Student: What are we starting from, and how does it sit? I have an antibody Fv and its target, a nucleotidyltransferase from Ignavibacteriales.

Target sequence: MSTDTIKEKIEKNKPEIAEKFFVKEIGLFGSYVRNEQTPKSDLDVLVDFYKPIGWDVVDLQDYLQKLLGVKVDLVLKKGLIRNKKLWKLVKQEVLYV

Starting design: VH: DVQLQESGPSLVKPSQTLSLTCSVTGDSLFLPRWSWIRKFPGNRLEYMGYVRYNGNTNYNPSLKSRISITRDTSKNQYYLDLNSVTTEDTATYYCANGRFEYWGQGTLVTVSA VL: DIVLTQSPATLSVTPGNSVSLSCRASQSIEDVLHWYQQKSHESPRLLIKYADTRMSGIPSRFSGSGSGTDFTLSINSVETEDFGMYFCQQSETPSYTFGGGTKLEIK

The predicted pose of the binder on its target:
């Protein structure tokens, strides 16, 4: 599945993702953005929330996996920005939807 | 419009396995987890566990040796098995989605000799 | 497990008056606290999710507030249909837990 197709599916469902899961912003990074993905690659998804949703984040992960048909590695922006080296790398390549 | 319905026996003898079915209609992509909750006499609610769409489970540690939650996606059904019941398992049993937004009507199960 | 303590256990109110129900958590659960109503012979009904977000179809007289460990459900101008049990529930961590409930009854 191409990165453009993934973006289109997320974009079409973005209002429901925001409403149901309190998602403020959502973006792609990693191998799919760099066109280096293999059939075994996880899709790296960066999310930020209007408010924390606790353990219920498992529903967002499962929703995205069903929507996109690929394994999703869901990364929370607020946790990621505390790792300055990793955040710098992700920030440079992230493709916000 | 999601609807849930519990079914199963209303009377179970001590030491037997309590088995219940949750039937779900009006499926939704945003509902990937399904849960069981029970209410004891005296209005105490207890989370029992959930199953994810991929079959993975989470159980209340107090029940983990006795509980099994499974699913049959072809029937859109979710199952609770609670082994080795005692009279303390007498409760109204509810199925619900993972975030407890939709609930079945509940089924009273009495454990009695 | 995270213990949720609801108070009072019973609250008697004359319709038209306003009330507040308390839920306290044994450790911080941020905003990840939900409120349910259960009337006699009915299933629980989710009123407020994530401390302060009212579910669609819930009257505006219901509101939630709080964060961390202390949470409040407020009912402005109680109506006769509001009597019943109220439960809080946390989903910050599994195992999910419920409070012991507050019974709202007519004075």
């Amino acid at each position: 599945m191409s990165t453009d197709t993934i973006k289109e599916k997320i974009e079409k469902n973005k209002p429901e993702i925001a409403e149901k899961f309190f998602v403020k912003e959502i973006g792609l990074f990693g191998s799919y953005v760099r066109n280096e993905q293999t059939p075994k690659s996880d899709l790296d998804v960066l999310v930020d929330f209007y408010k924390p949703i606790g353990w219920d984040v498992v529903d967002l992960q499962d929703y995205l996996q069903k929507l996109l048909g690929v394994k999703v590695d869901l990364v929370l922006k607020k946790g990621l920005i505390r790792n300055k080296k990793l955040w710098k790398l992700v920030k440079q390549e992230v493709l916000y939807v | 419009d999601v609807q849930l319905q519990e079914s199963g026996p209303s009377l179970v003898k001590p030491s037997q396995t309590l088995s219940l079915t949750c039937s779900v209609t009006g499926d939704s992509l945003f509902l990937p987890r399904w849960s069981w909750i029970r209410k004891f006499p005296g209005n105490r609610l207890e989370y029992m566990g959930y199953v994810r769409y991929n079959g993975n489970t989470n159980y209340n540690p107090s029940l983990k040796s006795r509980i099994s939650i499974t699913r049959d996606t072809s029937k859109n059904q979710y199952y609770l098995d609670l082994n080795s019941v005692t009279t303390e398992d007498t409760a109204t049993y509810y199925c619900a989605n993972g975030r407890f937004e939709y609930w079945g009507q509940g089924t009273l199960v009495t454990v009695s000799a | 497990d995270i213990v949720l303590t609801q108070s009072p256990a019973t609250l008697s109110v004359t319709p038209g008056n306003s009330v507040s129900l308390s839920c306290r958590a044994s450790q911080s659960i941020e905003d990840v606290l939900h409120w349910y109503q259960q009337k006699s012979h009915e299933s629980p009904r989710l009123l407020i999710k994530y401390a302060d977000t009212r579910m669609s179809g819930i009257p505006s007289r219901f509101s939630g507030s709080g964060s961390g460990t202390d949470f409040t459900l407020s009912i402005n101008s109680v109506e006769t249909e509001d009597f019943g049990m109220y439960f809080c529930q946390q989903s910050e961590t599994p195992s999910y837990t419920f409070g012991g409930g507050t019974k709202l009854e007519i004075k």

Tutor: The structures and binding outcomes we discuss all come from a prediction model, with nothing measured. Numbering runs sequentially along each chain, without an antibody scheme. Binder residues carry VH or VL, and unlabelled ones are the target's.

The Fv sits on a mostly helical surface. VH Arg33, VH Arg52 and VH Arg99 face an acidic strip formed by the target's Asp56, Asp59 and Asp62, while VH Phe30 rests against Glu16, Lys20, Phe21 and Tyr63. The VL loops cover the target from Lys51 to Asp56.

Student: Quick question: does VL histidine 34 to tyrosine make the Fv bind better?

Tutor: No, it is predicted to bind worse than the start. In CDR-L1, the histidine only grazes Asp56, whereas tyrosine hydrogen bonds to it. However, VH Arg99 loses its contacts with Lys20 and Phe21, so the larger ring may unsettle its surroundings. Histidine stays.

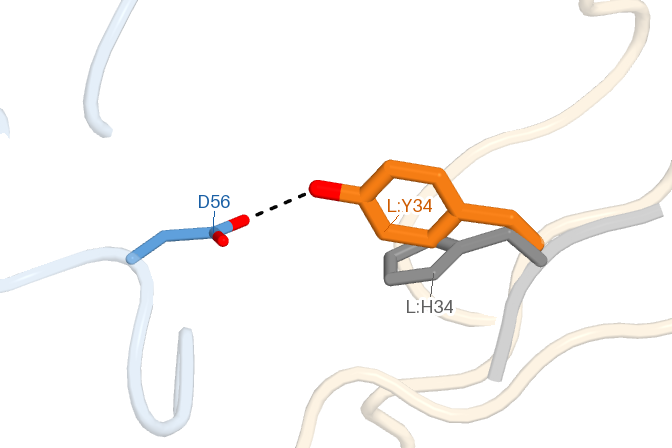
VL histidine 34 to tyrosine beside target Asp56, with the old side chain gray, the new one orange and the target's residues blue. The close-ups each come from a single predicted structure, whose polar contacts are dashed; only those that persist from model to model count as bonds in the text.

Student: Should VH proline 32 to valine be avoided?

Tutor: No, it boosts predicted binding. Both residues lie against Asp59 and Asp62, but with valine, VH Asp27 gains a salt bridge to Lys66, VH Ser28 gains a backbone hydrogen bond to it, and VH Arg52 meets Val58. Removing proline's backbone constraint may let CDR-H1 settle better. This becomes the best design so far, and we build on it.

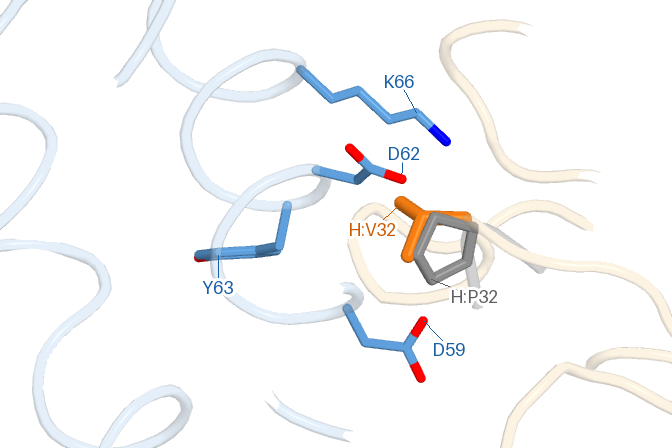
VH proline 32 to valine, with target Asp59, Asp62, Tyr63 and Lys66.

Student: How's binding affected by VH asparagine 54 to aspartate together with VL tyrosine 96 to arginine?

Tutor: Very negatively in the prediction, which cannot place this variant reliably. VL Tyr96 in CDR-L3 normally leans on Trp55 and hydrogen bonds to Asp56, while VH Asn54 in CDR-H2 skims Asp62. Losing the aromatic ring could hurt, as could putting one acid near another, but the effects can't be separated. Neither mutation is kept.

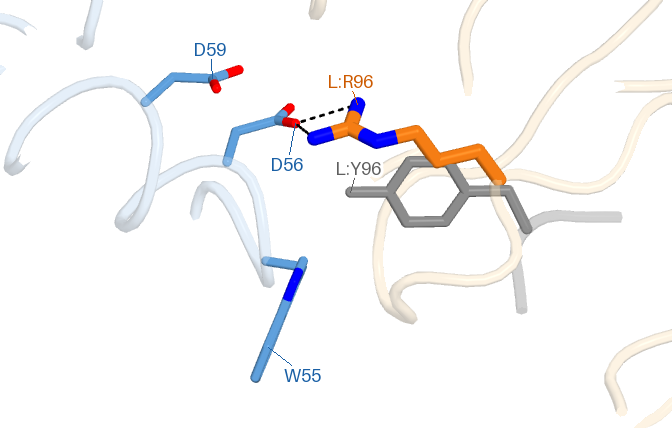
VL tyrosine 96 to arginine, with target Trp55, Asp56 and Asp59.

Student: Tell me whether VH serine 28 to glutamine plus VH tyrosine 50 to isoleucine affects binding.

Tutor: It doesn't appear to in the model. The hydrogen bond from VH position 28 to Lys66 uses the backbone and survives. In CDR-H2, isoleucine gives up the tyrosine's hydrogen bond to Trp55, but VH Asn58 now contacts that tryptophan, perhaps compensating. The pair isn't carried forward.

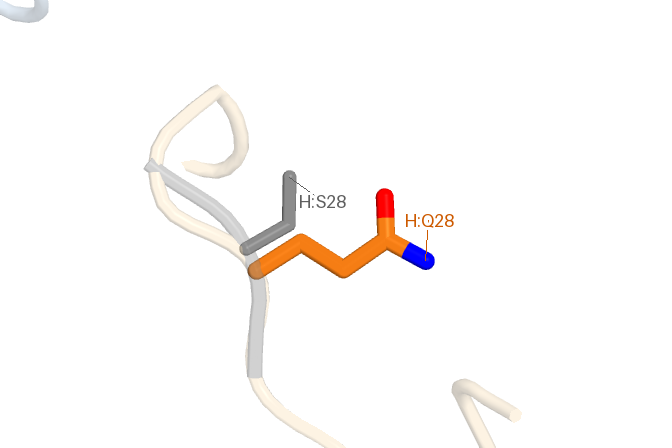
VH serine 28 to glutamine, with no target residue near enough to draw.

Student: Does VH arginine 33 to tyrosine make it bind better?

Tutor: No, predicted binding is far worse. This CDR-H1 arginine forms salt bridges with both Asp56 and Asp59 and lies against Val58. A neutral ring cannot replace that charge pairing, which is the likely cause, although the variant has no trustworthy pose to inspect. Arginine stays.

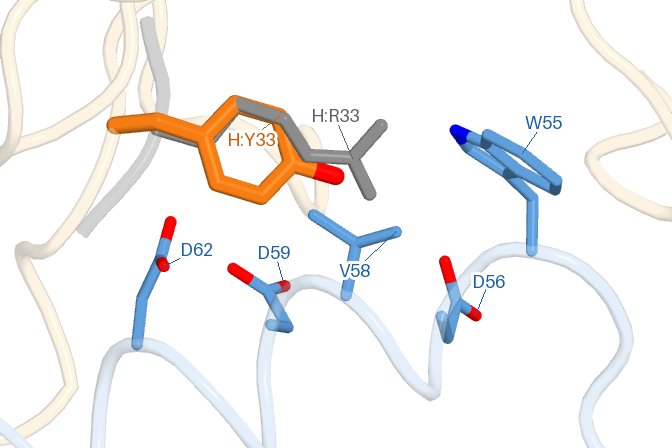
VH arginine 33 to tyrosine, with target Trp55, Asp56, Val58, Asp59 and Asp62.

Student: Should VH arginine 99 to tyrosine be avoided?

Tutor: Yes, computed binding drops, so it is set aside. From CDR-H3, arginine pairs with Asp59, hydrogen bonds to the Lys20 backbone and touches Phe21 and Asp56. Tyrosine hardly engages this patch, and VL Tyr96 also loses its bond to Asp56. The lost contacts needn't be the cause, since a rigid ring may simply fit badly here.

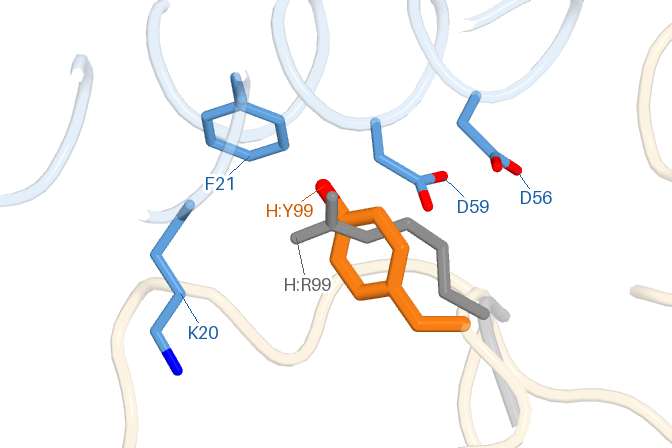
VH arginine 99 to tyrosine, with target Lys20, Phe21, Asp56 and Asp59.

Student: How's binding affected by VH phenylalanine 30 to threonine with VL valine 32 to aspartate?

Tutor: Negatively, by a large predicted margin, and no dependable pose emerges. Threonine is probably too small to fill the ring's place by Phe21 and Tyr63, and aspartate brings a charge to where valine covers Ile53 and Gly54. Either or both could be responsible, and both are dropped.

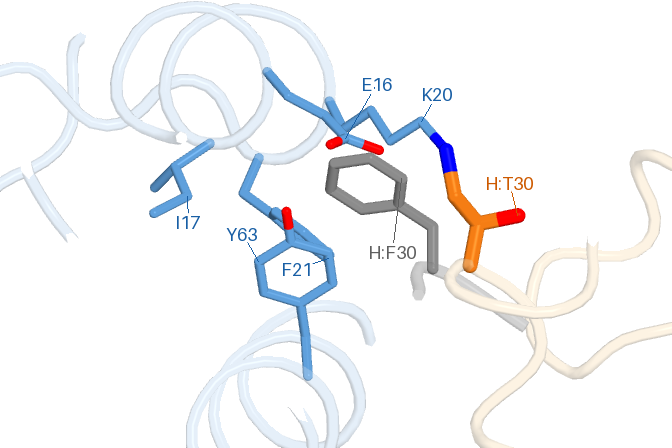
VH phenylalanine 30 to threonine, with target Glu16, Ile17, Lys20, Phe21 and Tyr63.

Student: Tell me whether VH arginine 52 to asparagine affects binding.

Tutor: It seems to: modelled binding weakens. This CDR-H2 arginine rests on Val58 and forms a salt bridge with Asp62. Asparagine still hydrogen bonds to Asp62, but its shorter, neutral side chain is probably a poorer partner. Several CDR-H1 contacts with Lys66 also vanish. We keep arginine.

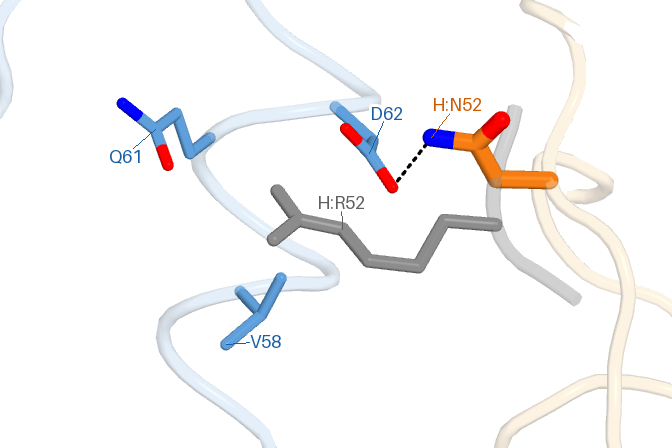
VH arginine 52 to asparagine, with target Val58, Gln61 and Asp62.

Student: Does VH arginine 52 to leucine improve binding?

Tutor: No, it is predicted to bind worse and is discarded. Leucine touches Asp62 but offers the carboxylate no polar partner. With both a polar and a hydrophobic replacement falling short, this position appears to favor arginine's charge and reach.

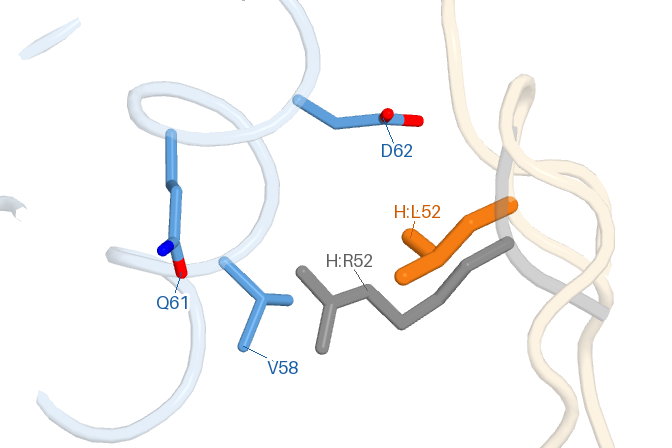
VH arginine 52 to leucine, with target Val58, Gln61 and Asp62.

Student: Should VH serine 28 to alanine be avoided?

Tutor: Not necessarily; it's predicted to be neutral. Alanine makes the same backbone hydrogen bond to Lys66, suggesting that the serine hydroxyl adds little. With nothing gained, serine remains.

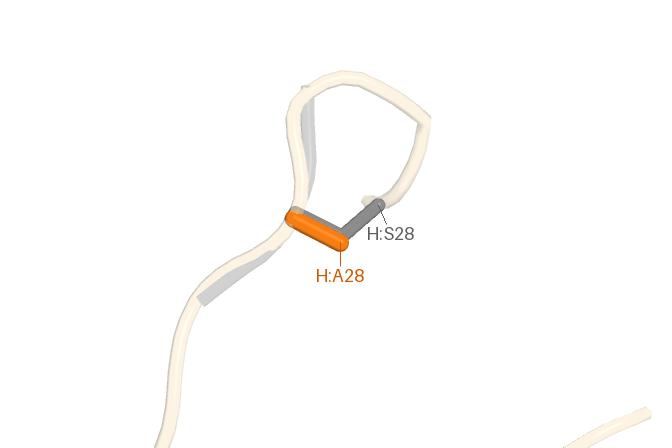
VH serine 28 to alanine, with no target residue close enough to show.

Student: How's binding affected by VL serine 91 to arginine?

Tutor: Negatively, the model says. This CDR-L3 position keeps its backbone bond to Trp55 and trades a hydrogen bond with Asp56 for a salt bridge. But VL Tyr96 loses its own bond to Asp56, and VH Arg99 ends up near the similarly charged Lys20. Crowding may cost more than the new bridge earns, so serine stays.

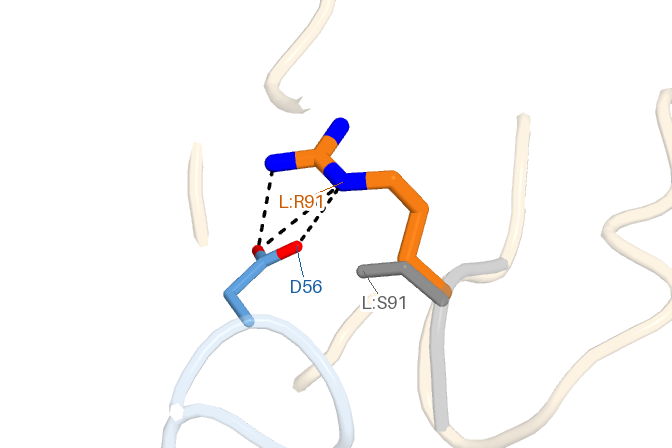
VL serine 91 to arginine, with target Asp56.

Student: Tell me whether VH leucine 29 to lysine plus VL aspartate 31 to glutamate affects binding.

Tutor: It seems to: predicted binding improves. The leucine lies against Tyr63 and Lys66, whereas lysine keeps Tyr63, hydrogen bonds to Asn13 and pairs with Glu16. In CDR-L1, glutamate is one carbon longer than aspartate and turns a simple contact with Lys51 into a salt bridge. This variant alone can't divide the credit. Both mutations join VH Val32 in the best design so far.

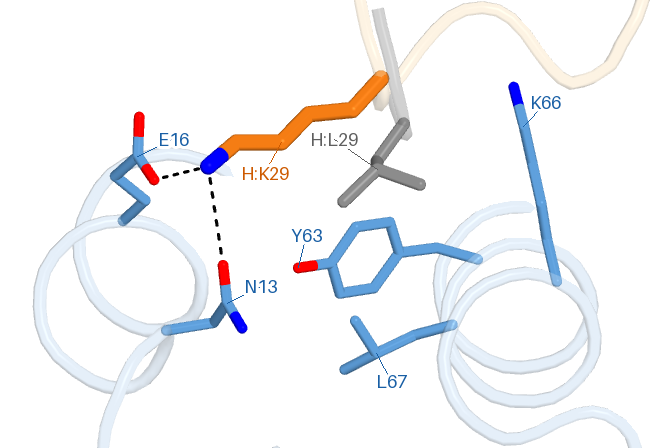
VH leucine 29 to lysine, with target Asn13, Glu16, Tyr63, Lys66 and Leu67.

Student: Does VH arginine 33 to lysine with VL glutamate 31 to tyrosine make it bind better?

Tutor: No, it is expected to bind worse. Lysine pairs only with Asp59, where arginine's broad tip also holds Asp56. Tyrosine lies along Lys51 and Pro52 but cannot form the salt bridge to Lys51. Each mutation removes a charge pair, so either may contribute, and neither is kept.

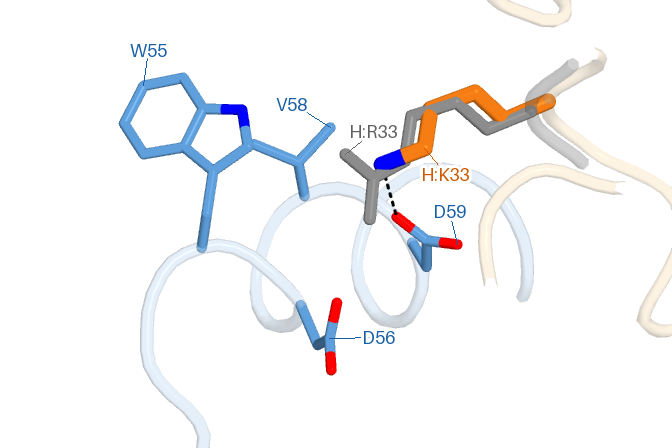
VH arginine 33 to lysine, with target Trp55, Asp56, Val58 and Asp59.

Student: Should reverting VH lysine 29 to leucine be avoided?

Tutor: Not necessarily; computed binding is about the same. Leucine gives up Asn13 and Glu16 but nestles against Tyr63, Lys66 and Leu67, and VH Asp27 regains its bridge to Lys66. Since VL Glu31 is still present, it probably accounts for most of the pair's earlier gain. The best design so far keeps lysine.

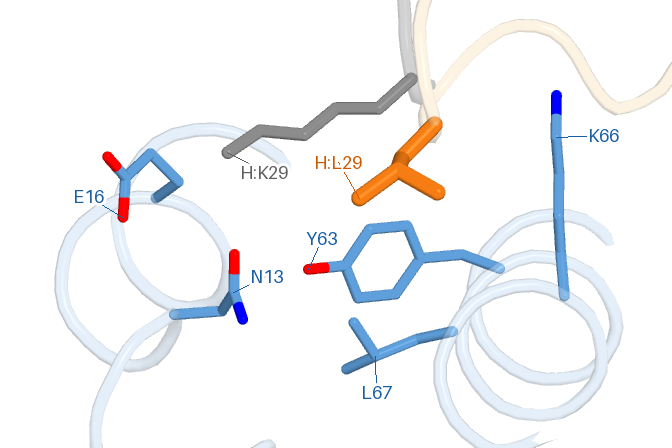
VH lysine 29 to leucine, with target Asn13, Glu16, Tyr63, Lys66 and Leu67.

Student: How's binding affected by VH lysine 29 to leucine combined with VH arginine 99 to glutamine?

Tutor: It isn't, really, in the prediction. Leucine sits as it just did. Glutamine only brushes the arginine's partners and loses the Asp59 salt bridge, while VH Glu101 picks up one with Lys20, possibly compensating. That suggests tyrosine's trouble at VH position 99 has more to do with shape than lost charge. Neither mutation is adopted.

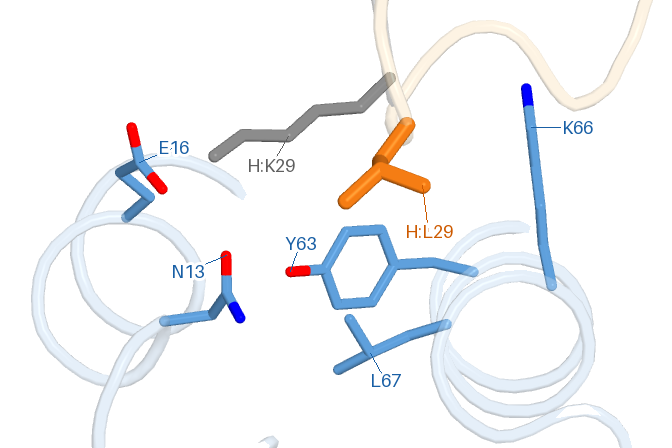
VH lysine 29 to leucine in the paired variant, with target Asn13, Glu16, Tyr63, Lys66 and Leu67.

Student: Tell me whether VH tyrosine 53 to glutamate affects binding.

Tutor: It doesn't appear to, as modelled. The CDR-H2 ring rests on Asp62 and Lys66, and glutamate scarcely reaches either, so that packing seems dispensable. Tyrosine remains.

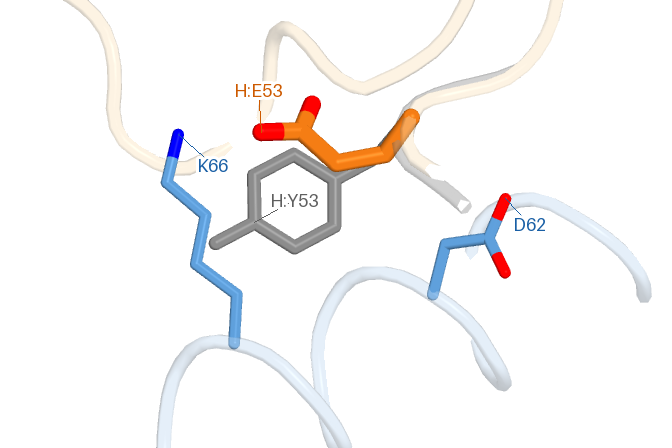
VH tyrosine 53 to glutamate, with target Asp62 and Lys66.

Student: Does VH serine 28 to tryptophan with VL threonine 93 to valine improve binding?

Tutor: No, predicted binding stays about the same. The serine now only grazes Lys66, and tryptophan reaches Lys20 instead. In CDR-L3, threonine is marginally in touch with Trp55, and valine makes no lasting contact. Both positions look peripheral, and the pair is left behind.

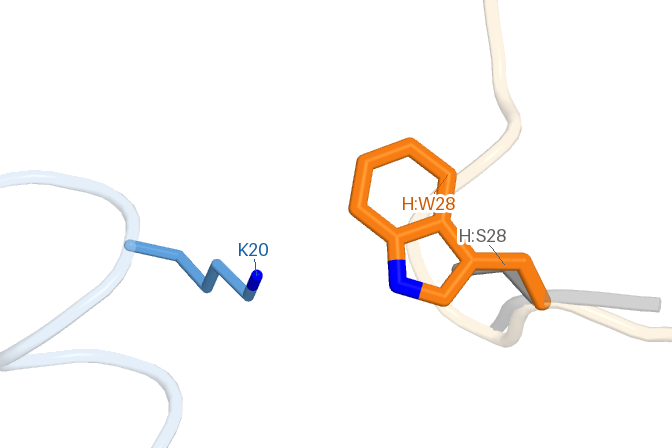
VH serine 28 to tryptophan, with target Lys20.

Student: Should VH arginine 33 to tyrosine together with VL tyrosine 50 to phenylalanine be avoided?

Tutor: Yes, predicted binding drops sharply. VH Tyr33 touches Asp59 but loses both salt bridges, and new ones from VH Arg52 to Asp59 and VH Arg99 to Asp56 don't rescue the variant. In CDR-L2, phenylalanine keeps the ring's packing but loses the hydrogen bond to Asp56. The VH mutation is very damaging alone, so it probably dominates, leaving the VL mutation's cost unknown. Neither is kept.

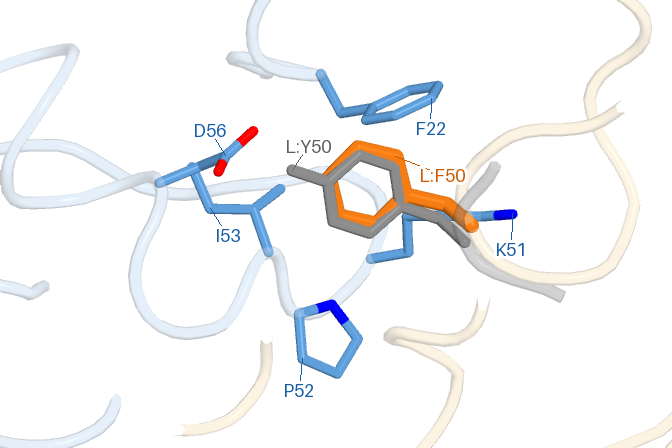
VL tyrosine 50 to phenylalanine, with target Phe22, Lys51, Pro52, Ile53 and Asp56.

Student: Which design comes out best overall?

Tutor: The one carrying VH proline 32 to valine, VH leucine 29 to lysine and VL aspartate 31 to glutamate. It is predicted to bind far better than the start, with a confidently modelled interface.

Final design: VH: DVQLQESGPSLVKPSQTLSLTCSVTGDSKFLVRWSWIRKFPGNRLEYMGYVRYNGNTNYNPSLKSRISITRDTSKNQYYLDLNSVTTEDTATYYCANGRFEYWGQGTLVTVSA VL: DIVLTQSPATLSVTPGNSVSLSCRASQSIEEVLHWYQQKSHESPRLLIKYADTRMSGIPSRFSGSGSGTDFTLSINSVETEDFGMYFCQQSETPSYTFGGGTKLEIK

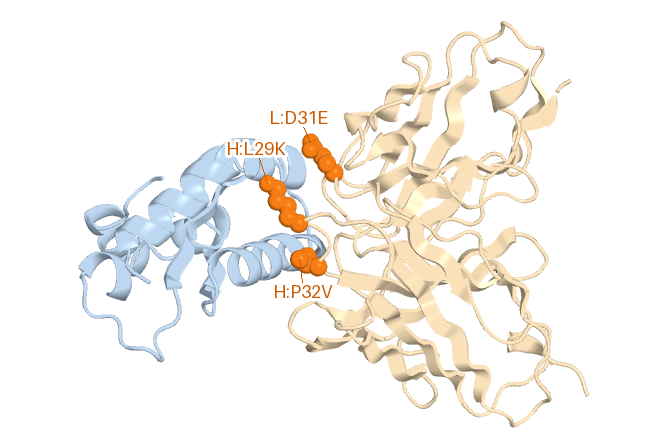
The whole final complex, with the target pale blue, the binder pale orange and the side chains that differ from the start as orange spheres.

Student: So what does this target want from a binder?

Tutor: The predictions favor arginines facing its acidic strip: VH Arg33 across Asp56 and Asp59, and VH Arg52 at Asp62. They also favor valine over proline at VH position 32 and, apparently, a glutamate at VL position 31 long enough to pair with Lys51.

Nonpolar contacts surround those charges, with VH Phe30 by Phe21 and Tyr63, VL Val32 and VL Tyr50 by Ile53, and VL Tyr96 on Trp55. These look worth preserving, though each is changed only alongside another mutation. There is more freedom at VH positions 28, 29 and 53, and VH position 99 seems to accept glutamine.

The predictions argue against replacing VH Arg33 or VH Arg52, and against adding bulky groups around Asp56, as with tyrosine at VL position 34 or VH position 99, or arginine at VL position 91. There, even a new hydrogen bond or salt bridge can come with lost neighboring contacts and weaker predicted binding.